# Nanobody substitutions against a CinA family protein

Our target is a CinA family protein from Actinomycetes: MTQAAELVAALRQCGLTVAVAESLTGGLLASAFVDVPGASEVFAGGIVAYQTAHKIRQLGVPAEVIERHSVVDARVAVHMALGVRERFGTDIGLSTTGVAGPDAVGDHPVGTVFVGISAHDVTRALPLQLSGSRHAIRIETVDAALSGLVAILGEQI

Our starting nanobody, numbered sequentially like the target: QVQLVESGGGLVQAGGSLRLSCAASGFTFRIEDMHWYRQAPGKEREWVAAIELEEDNTHYADSVKGRFTISRDNAKNTVYLQMNSLKPEDTAVYYCNVFAEDRRGFFYFYWGQGTQVTVSS

The predicted pose of the binder on its target:
Amino acid sequence: MTQAAELVAALRQCGLTVAVAESLTGGLLASAFVDVPGASEVFAGGIVAYQTAHKIRQLGVPAEVIERHSVVDARVAVHMALGVRERFGTDIGLSTTGVAGPDAVGDHPVGTVFVGISAHDVTRALPLQLSGSRHAIRIETVDAALSGLVAILGEQI
Amino acid sequence: QVQLVESGGGLVQAGGSLRLSCAASGFTFRIEDMHWYRQAPGKEREWVAAIELEEDNTHYADSVKGRFTISRDNAKNTVYLQMNSLKPEDTAVYYCNVFAEDRRGFFYFYWGQGTQVTVSS
């Protein structure tokens, strides 16, 4: 059973729904859900918010957060996850943002990634420092987002 | 256990003032920022103000600049929102929010339960 299939099964068992907000993964996270037969019961959809302006406009990330810190920041990831959760009316929001390369973004080296997870009264961001090619970083981010959510579901709601 | 306790809401006439408080306790994490958000009926929650605890840097949404002041008590994990020159459009539930980092480097947002502010014309 794939990690995505395991997650979909767990969400179905708990009666929980999820939406995704993607930057560096560009739709790969959403695709991982859709690859699972029956995903429509739990996976509501998502937004690819690739440009900074669309993190603000579509997901409600405060412009001041990005100005104070950077678009590559844990705060952006948590706001993206919260925003997509609210936009889709789901139980869970899951977000990805970071630097896939080949160039750094500001002071953030290639492989700097944050996965945001919003569930219940808590929204969190998991920092990652990944290595490899642009595509490898994007795939590893998807894997980390899926495992991060599996781990949170295992904490029991 | 983590607790955020908001107080100071109420009913006030336009042009008046209120001071909100948010006391944070039970954190084993390092608190990085404290925030105020608000949500008016039928609208999405919006960010209002923030204070970064390391250097006491403050930030405000354009809609409240010059009227609201966020501050904190250094001896307590307590943040205040002084709201002056209140307008009917400031009517909302005001939420305290904490951004914190644990020892593993994971980041967390925590929310209070909110306090109602009603500004009558």
């Amino acid at each position: 059973m794939t990690q995505a299939a395991e997650l979909v099964a767990a969400l179905r068992q708990c009666g929980l729904t999820v939406a995704v907000a993607e930057s560096l993964t560009g739709g790969l996270l959403a695709s991982a859900f859709v690859d699972v037969p029956g995903a429509s019961e739990v996976f509501a959809g998502g937004i690819v918010a690739y440009q900074t302006a669309h993190k603000i406009r579509q997901l409600g990330v405060p412009a001041e957060v990005i100005e104070r810190h950077s678009v590559v920041d844990a705060r952006v990831a948590v706001h993206m996850a919260l925003g997509v959760r609210e936009r889709f009316g789901t139980d869970i929001g899951l977000s990805t943002t970071g630097v896939a390369g080949p160039d750094a973004v500001g002071d953030h080296p290639v492989g700097t990634v944050f996965v945001g997870i919003s569930a219940h009264d808590v929204t969190r961001a998991l920092p990652l420092q990944l290595s490899g090619s642009r595509h490898a970083i994007r795939i590893e981010t998807v894997d980390a987002a899926l495992s991060g959510l599996v781990a949170i579901l295992g904490e029991q709601i | 256990q983590v607790q955020l306790v908001e107080s100071g809401g109420g009913l006030v006439q336009a042009g008046g003032s209120l001071r909100l408080s948010c006391a944070a306790s039970g954190f084993t994490f390092r608190i990085e920022d404290m925030h105020w958000y608000r949500q008016a009926p039928g609208k999405e929650r919006e960010w209002v103000a923030a204070i970064e605890l390391e250097e006491d840097n403050t930030h405000y949404a354009d809609s409240v600049k010059g009227r609201f002041t966020i501050s904190r008590d250094n001896a307590k994990n307590t943040v205040y929102l002084q709201m002056n020159s209140l307008k009917p459009e400031d009517t909302a539930v005001y939420y305290c929010n904490v951004f914190a980092e644990d020892r593993r480097g994971f980041f967390y947002f925590y929310w209070g339960q909110g306090t109602q502010v009603t500004v009558s014309s």

Every structure and effect we discuss comes from computational prediction, not measurement.

## Glutamate 32 to tyrosine, phenylalanine 99 to tyrosine

The predicted consequence of this pair is greatly weakened binding. In the baseline, our best design so far, Glu32 in the nanobody's CDR1 loop forms a salt bridge with target Arg75, while Phe99 in CDR3 rests against target Ala74 and Arg75. The variant has no reliable bound structure, and we cannot separate the substitutions' effects.

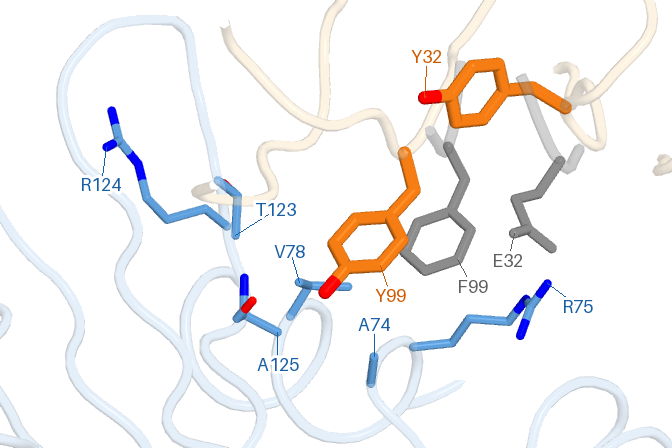
Tyr32 and Tyr99, overlaid on the baseline pose near Ala74 and Arg75, with old side chains gray, new ones orange and target residues blue. Here and below, any dashes link polar atoms that lie close in one sampled model; the text goes by what most predictions agree on, which may be fewer bonds.

## Phenylalanine 106 to leucine

This CDR3 substitution leaves predicted affinity about as is. Phenylalanine covers target Leu126 and Pro127; leucine reaches only Leu126. A smaller hydrophobic group apparently suffices, but we keep the baseline.

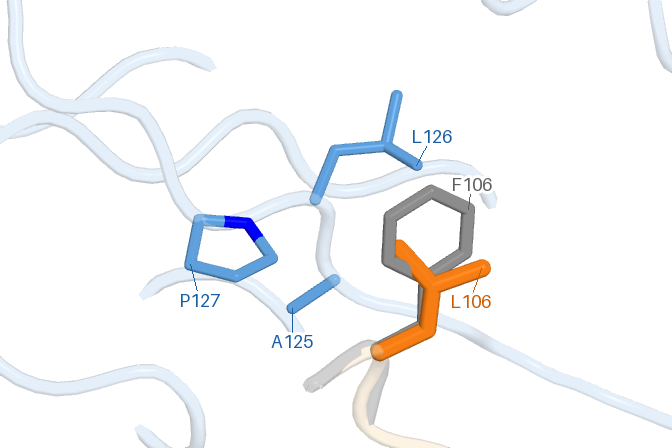
Phenylalanine 106 to leucine, beside target Leu126 and Pro127.

## Glutamate 52 to glycine, phenylalanine 99 to proline

For this variant, we'd expect binding far weaker than the baseline's. It removes a CDR2 salt bridge to target Arg68 and replaces the ring against Ala74 and Arg75 with a residue that constrains the backbone. Either could explain why no convincing complex emerges.

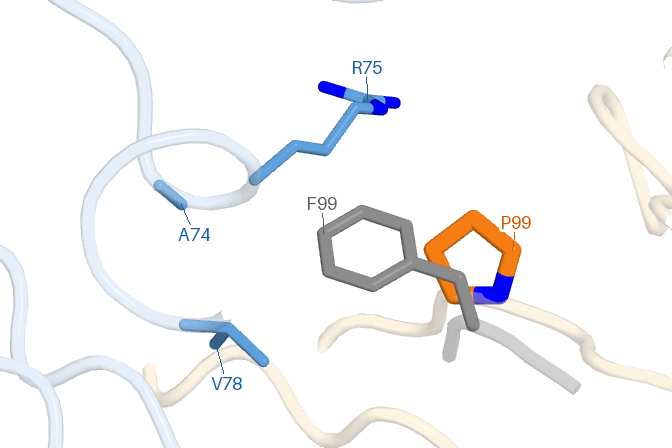
Phenylalanine 99 to proline, near target Ala74, Arg75 and Val78.

## Aspartate 33 to glycine, phenylalanine 107 to tyrosine

Together, these weaken predicted binding. In CDR1, glycine forfeits aspartate's salt bridge to target Arg75. In CDR3, tyrosine retains the contact with target Ala74 and the backbone hydrogen bond to Ala125, but loses Pro127. Nanobody Tyr108 also slips off target Val122.

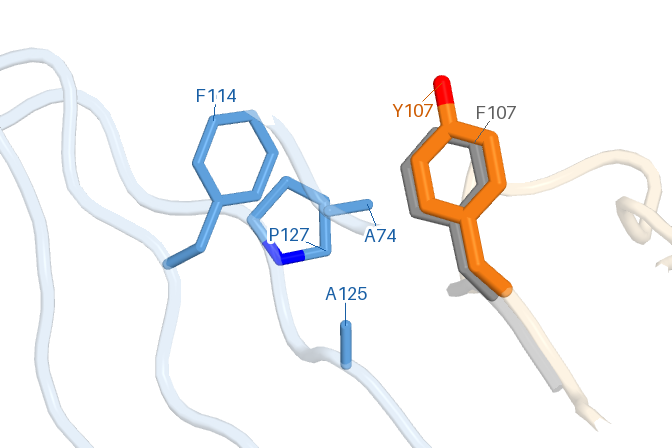
Phenylalanine 107 to tyrosine, among target Ala74, Ala125 and Pro127.

## Phenylalanine 107 to tyrosine

Alone, this substitution leaves predicted affinity essentially unchanged, and we don't adopt it. Tyrosine preserves phenylalanine's contacts with target Ala74, Ala125 and Pro127. That points to losing Asp33 as the previous variant's problem.

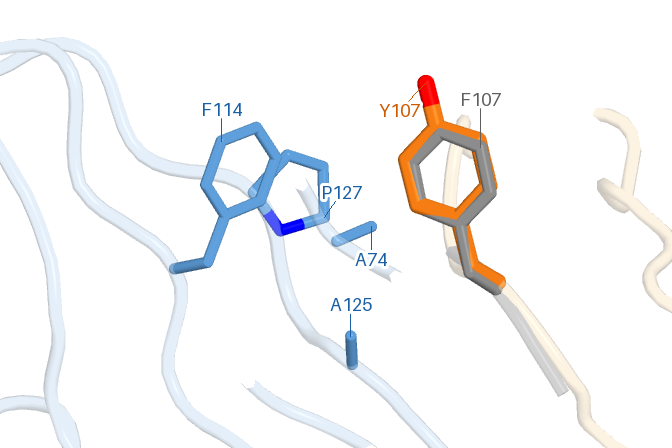
Phenylalanine 107 to tyrosine, with target Ala74, Ala125 and Pro127.

## Phenylalanine 99 to alanine

Here we'd expect weaker binding than the baseline's. Alanine no longer reaches target Ala74 or Arg75. Nanobody Phe109 picks up Arg75, but Phe107 loses target Pro127 and Tyr108 loses Val122. The ring seems to support its neighbors as well.

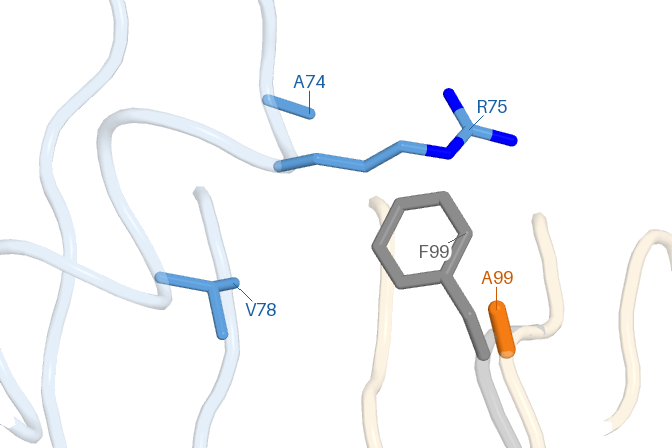
Phenylalanine 99 to alanine, facing target Ala74 and Arg75.

## Phenylalanine 99 to aspartate

The modelled consequence is weakened binding. Aspartate trades the ring's packing for a salt bridge with target Arg75, and nanobody Phe107 loses target Pro127. Complementary charge, we infer, cannot replace bulk here.

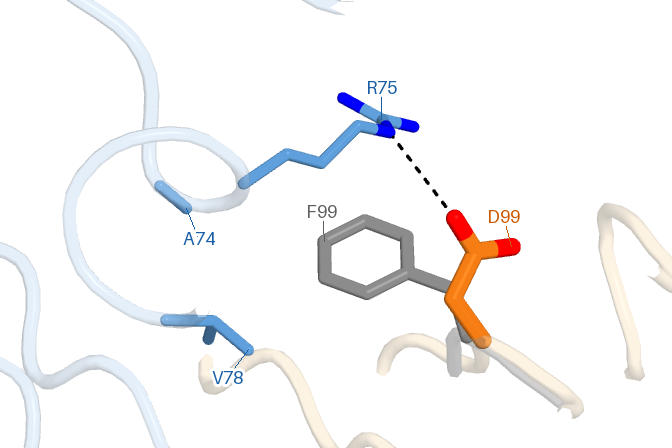
Phenylalanine 99 to aspartate, near target Arg75.

## Tyrosine 110 to glutamate

Predicted affinity hardly moves, so the baseline stands. This CDR3 tyrosine has no consistent target contact, and glutamate only grazes target Asp121 and Val122. Contacts with target Pro62, Leu82 and Pro127 drop away elsewhere, at no evident cost.

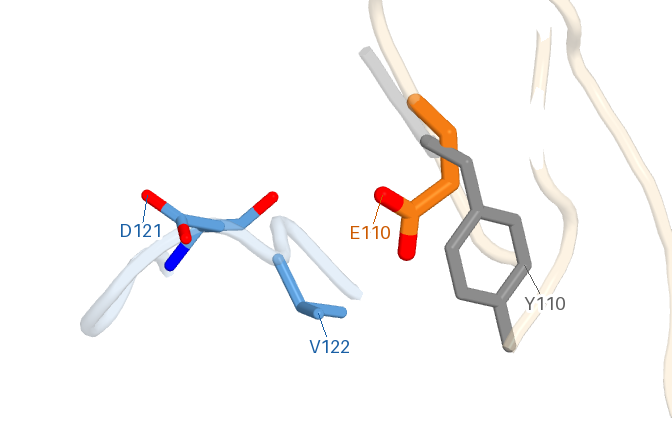
Tyrosine 110 to glutamate, beside target Asp121 and Val122.

## Phenylalanine 99 to tyrosine, phenylalanine 107 to leucine

For this variant, we'd expect much stronger binding, and it becomes our baseline. Tyr99 stays against target Arg75, leaves Ala74 and adds a hydrogen bond to His79, which nanobody Tyr37 abandons for target Pro62. Leu107 keeps target Ala74 and the backbone bond to Ala125, exchanging Pro127 for Arg75. Perhaps the smaller leucine makes room for tyrosine to place its hydroxyl, but the credit belongs to the pair.

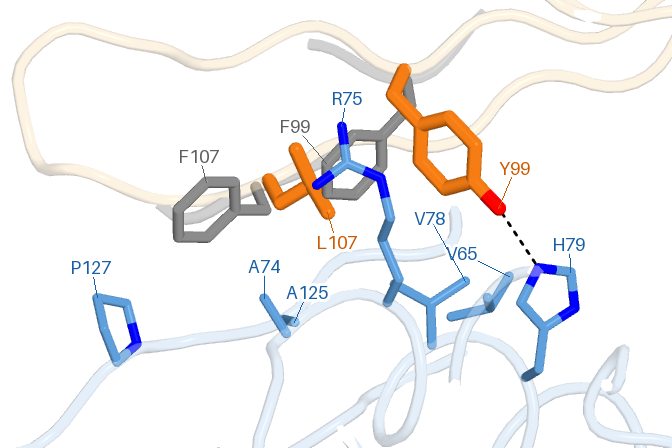
Tyr99 and Leu107, among target Ala74, Arg75, His79 and Ala125.

## Aspartate 33 to tyrosine, histidine 35 to tryptophan

These CDR1 substitutions weaken predicted binding sharply. Position 33 gives up its salt bridge to target Arg75 and merely brushes Arg68. Position 35, previously skimming target Glu64 and Arg68, now presses against His79. Although nanobody Glu32 pairs with Arg75, the lost charge or added bulk may outweigh that.

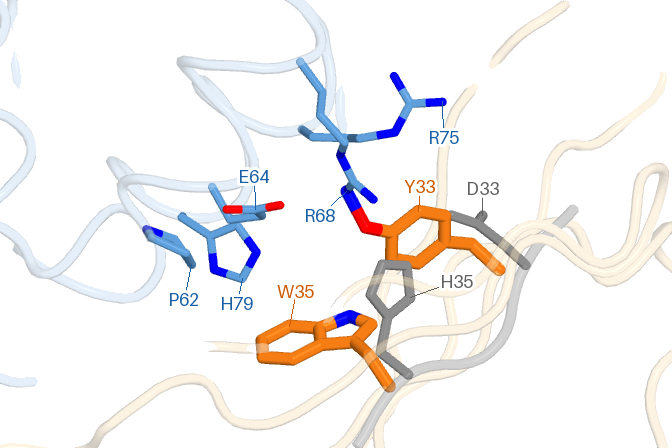
Tyr33 and Trp35, near target Arg68, Arg75 and His79.

## Histidine 35 to arginine, leucine 107 to asparagine

This pair greatly lowers predicted affinity, leaving no dependable pose. Arginine brings positive charge near target Arg68, while asparagine puts a polar amide where leucine met target Ala74 and Arg75. Either could be responsible.

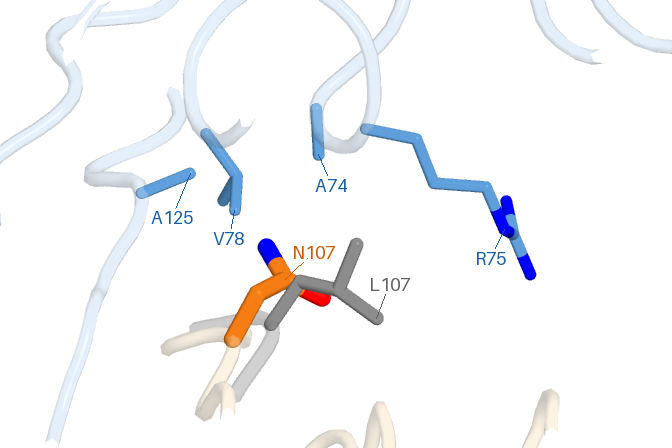
Leucine 107 to asparagine, near target Ala74 and Arg75.

## Leucine 107 to tyrosine

We'd expect binding far below the baseline's. Leucine fits against target Ala74 and Arg75; with tyrosine, the model cannot settle on a complex. Yet Tyr107 was tolerated alongside Phe99. Plausibly, Tyr99 and a ring at 107 compete for space, which could also explain our first variant.

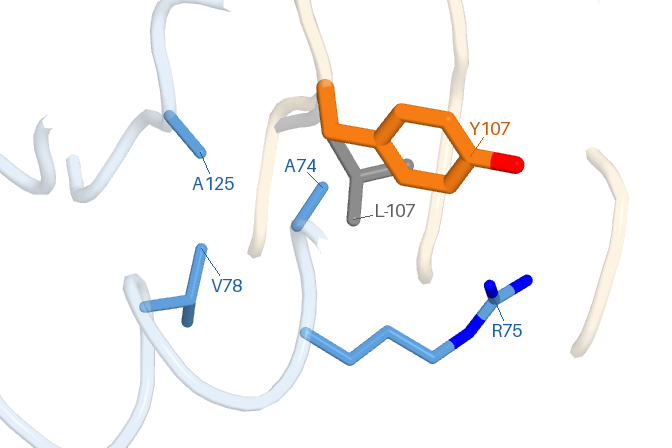
Leucine 107 to tyrosine, near target Ala74, Arg75 and Ala125.

## Leucine 107 to valine, tyrosine 108 to arginine

The predicted consequence is much weaker binding, with no trustworthy pose. Valine shortens the side chain facing target Ala74 and Arg75. Arginine replaces a ring lying on target Val122 and Arg124, possibly repelling the latter. We cannot apportion the loss.

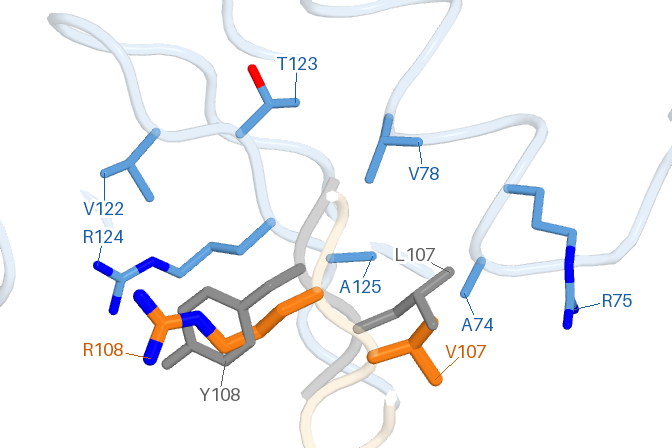
Val107 and Arg108, near target Ala74, Val122 and Arg124.

## Arginine 104 to proline, tyrosine 108 to tryptophan

These CDR3 substitutions lower predicted affinity. Proline, like arginine, only grazes target Pro127, and tryptophan keeps tyrosine's contacts with target Val122 and Arg124. Nanobody Asp33 even gains a salt bridge to target Arg68. The contacts don't explain this result.

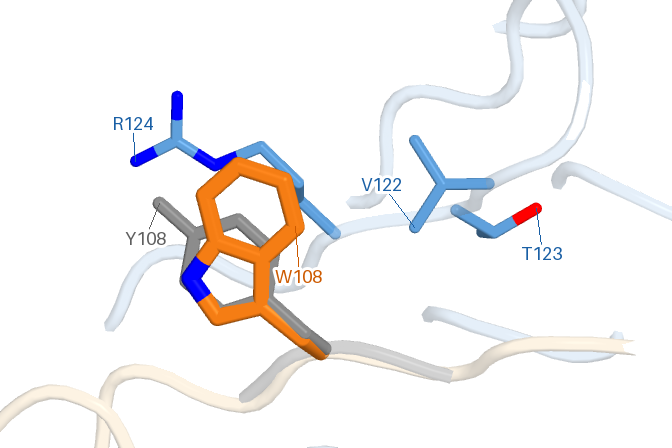
Tyrosine 108 to tryptophan, against target Val122 and Arg124.

## Phenylalanine 109 to lysine

For the lysine variant, we'd expect far weaker binding. This CDR3 phenylalanine sits against target Val78, His79 and Leu82, with a backbone hydrogen bond to Thr123. Lysine yields no credible complex, probably because burying charge on this largely hydrophobic patch is costly.

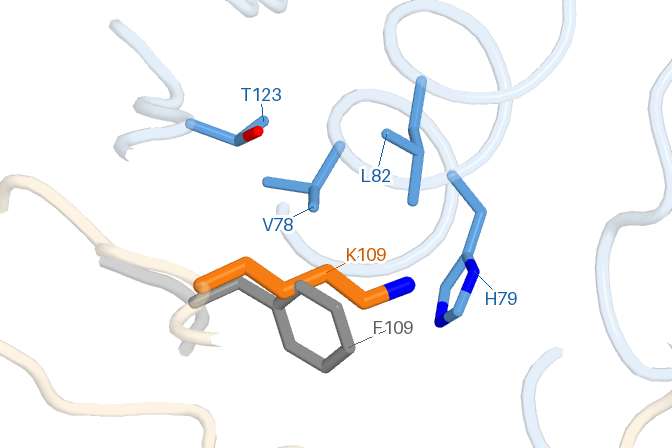
Phenylalanine 109 to lysine, near target Val78, His79 and Leu82.

## Aspartate 33 to glutamate

The computed consequence is strengthened binding, and we carry this substitution forward. Aspartate pairs with target Arg75; glutamate bridges both Arg68 and Arg75 and hydrogen-bonds to His69. The extra methylene seems to bring the same charge within reach of more partners.

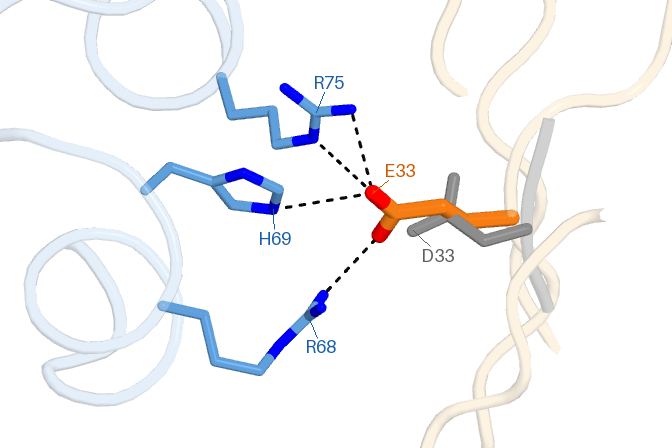
Aspartate 33 to glutamate, among target Arg68, His69 and Arg75.

## Phenylalanine 109 to methionine

This improves predicted affinity and joins the baseline. Methionine keeps target Val78, His79 and Leu82 and the backbone bond to Thr123, while nanobody Tyr110 loses a contact with target Val122. No new contact explains the gain; the flexible hydrophobic chain may simply fit better.

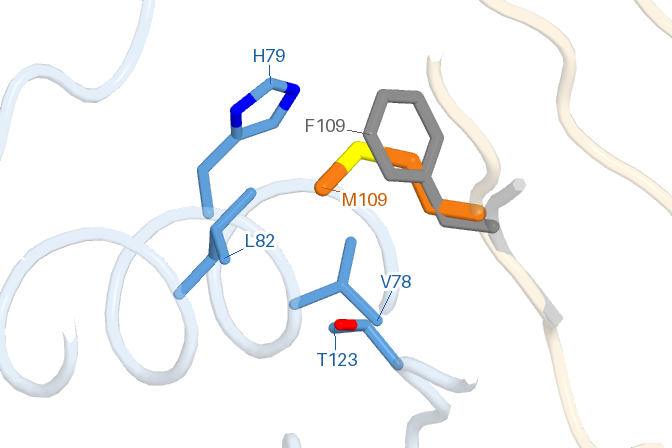
Phenylalanine 109 to methionine, against target Val78, His79 and Leu82.

## Phenylalanine 106 to tyrosine, methionine 109 to threonine

Here we'd expect weaker binding than the baseline's. Tyrosine preserves the contacts with target Leu126 and Pro127. Threonine keeps target Val78 and the backbone bond to Thr123, which it also nestles against, but loses His79 and Leu82. Its shortness is the likelier cause, though we haven't isolated it.

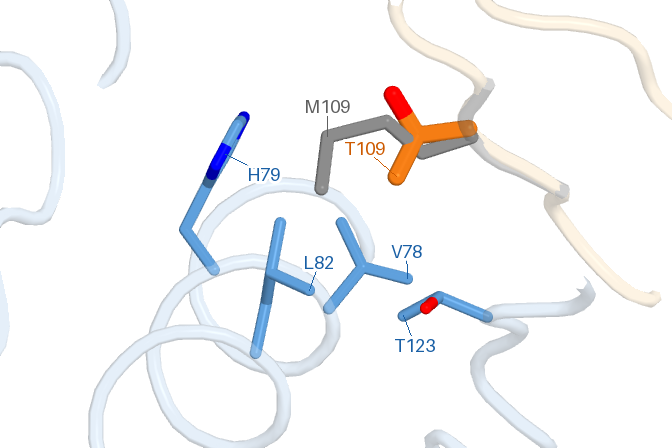
Methionine 109 to threonine, near target Val78, His79, Leu82 and Thr123.

## What the predictions favor

Our best design carries Glu33, Tyr99, Leu107 and Met109, and is predicted to bind far better than the start, with a confidently modelled interface.

Its sequence is: QVQLVESGGGLVQAGGSLRLSCAASGFTFRIEEMHWYRQAPGKEREWVAAIELEEDNTHYADSVKGRFTISRDNAKNTVYLQMNSLKPEDTAVYYCNVYAEDRRGFLYMYWGQGTQVTVSS

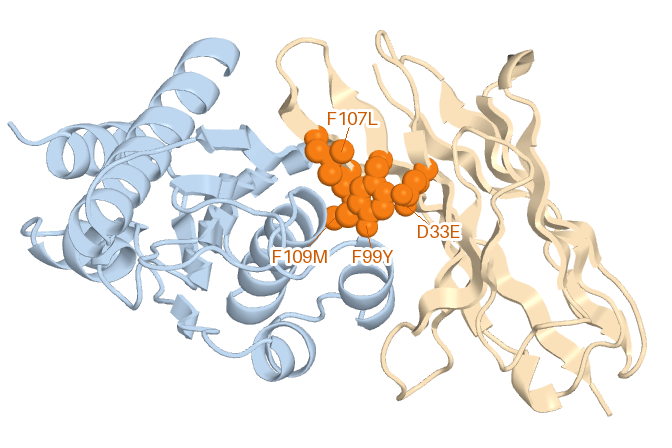
The final complex, with target pale blue, nanobody pale orange and substituted side chains as orange spheres.

The predictions favor a CDR3 that runs along a target strand, with nanobody positions 107 and 109 making backbone hydrogen bonds to Ala125 and Thr123. Position 109 wants a long hydrophobic side chain over target Val78, His79 and Leu82. Tyr99, bonded to target His79, works with leucine at 107. Flanking them, Tyr108 covers target Val122 and Arg124, and a hydrophobic residue at 106 meets Leu126.

Opposite target Arg68 and Arg75, the predictions favor acidic side chains: glutamate at 33, alongside the retained Glu52. They argue against removing the charge at 33, shrinking 99, putting lysine at 109, or combining Tyr99 with an aromatic ring at 107.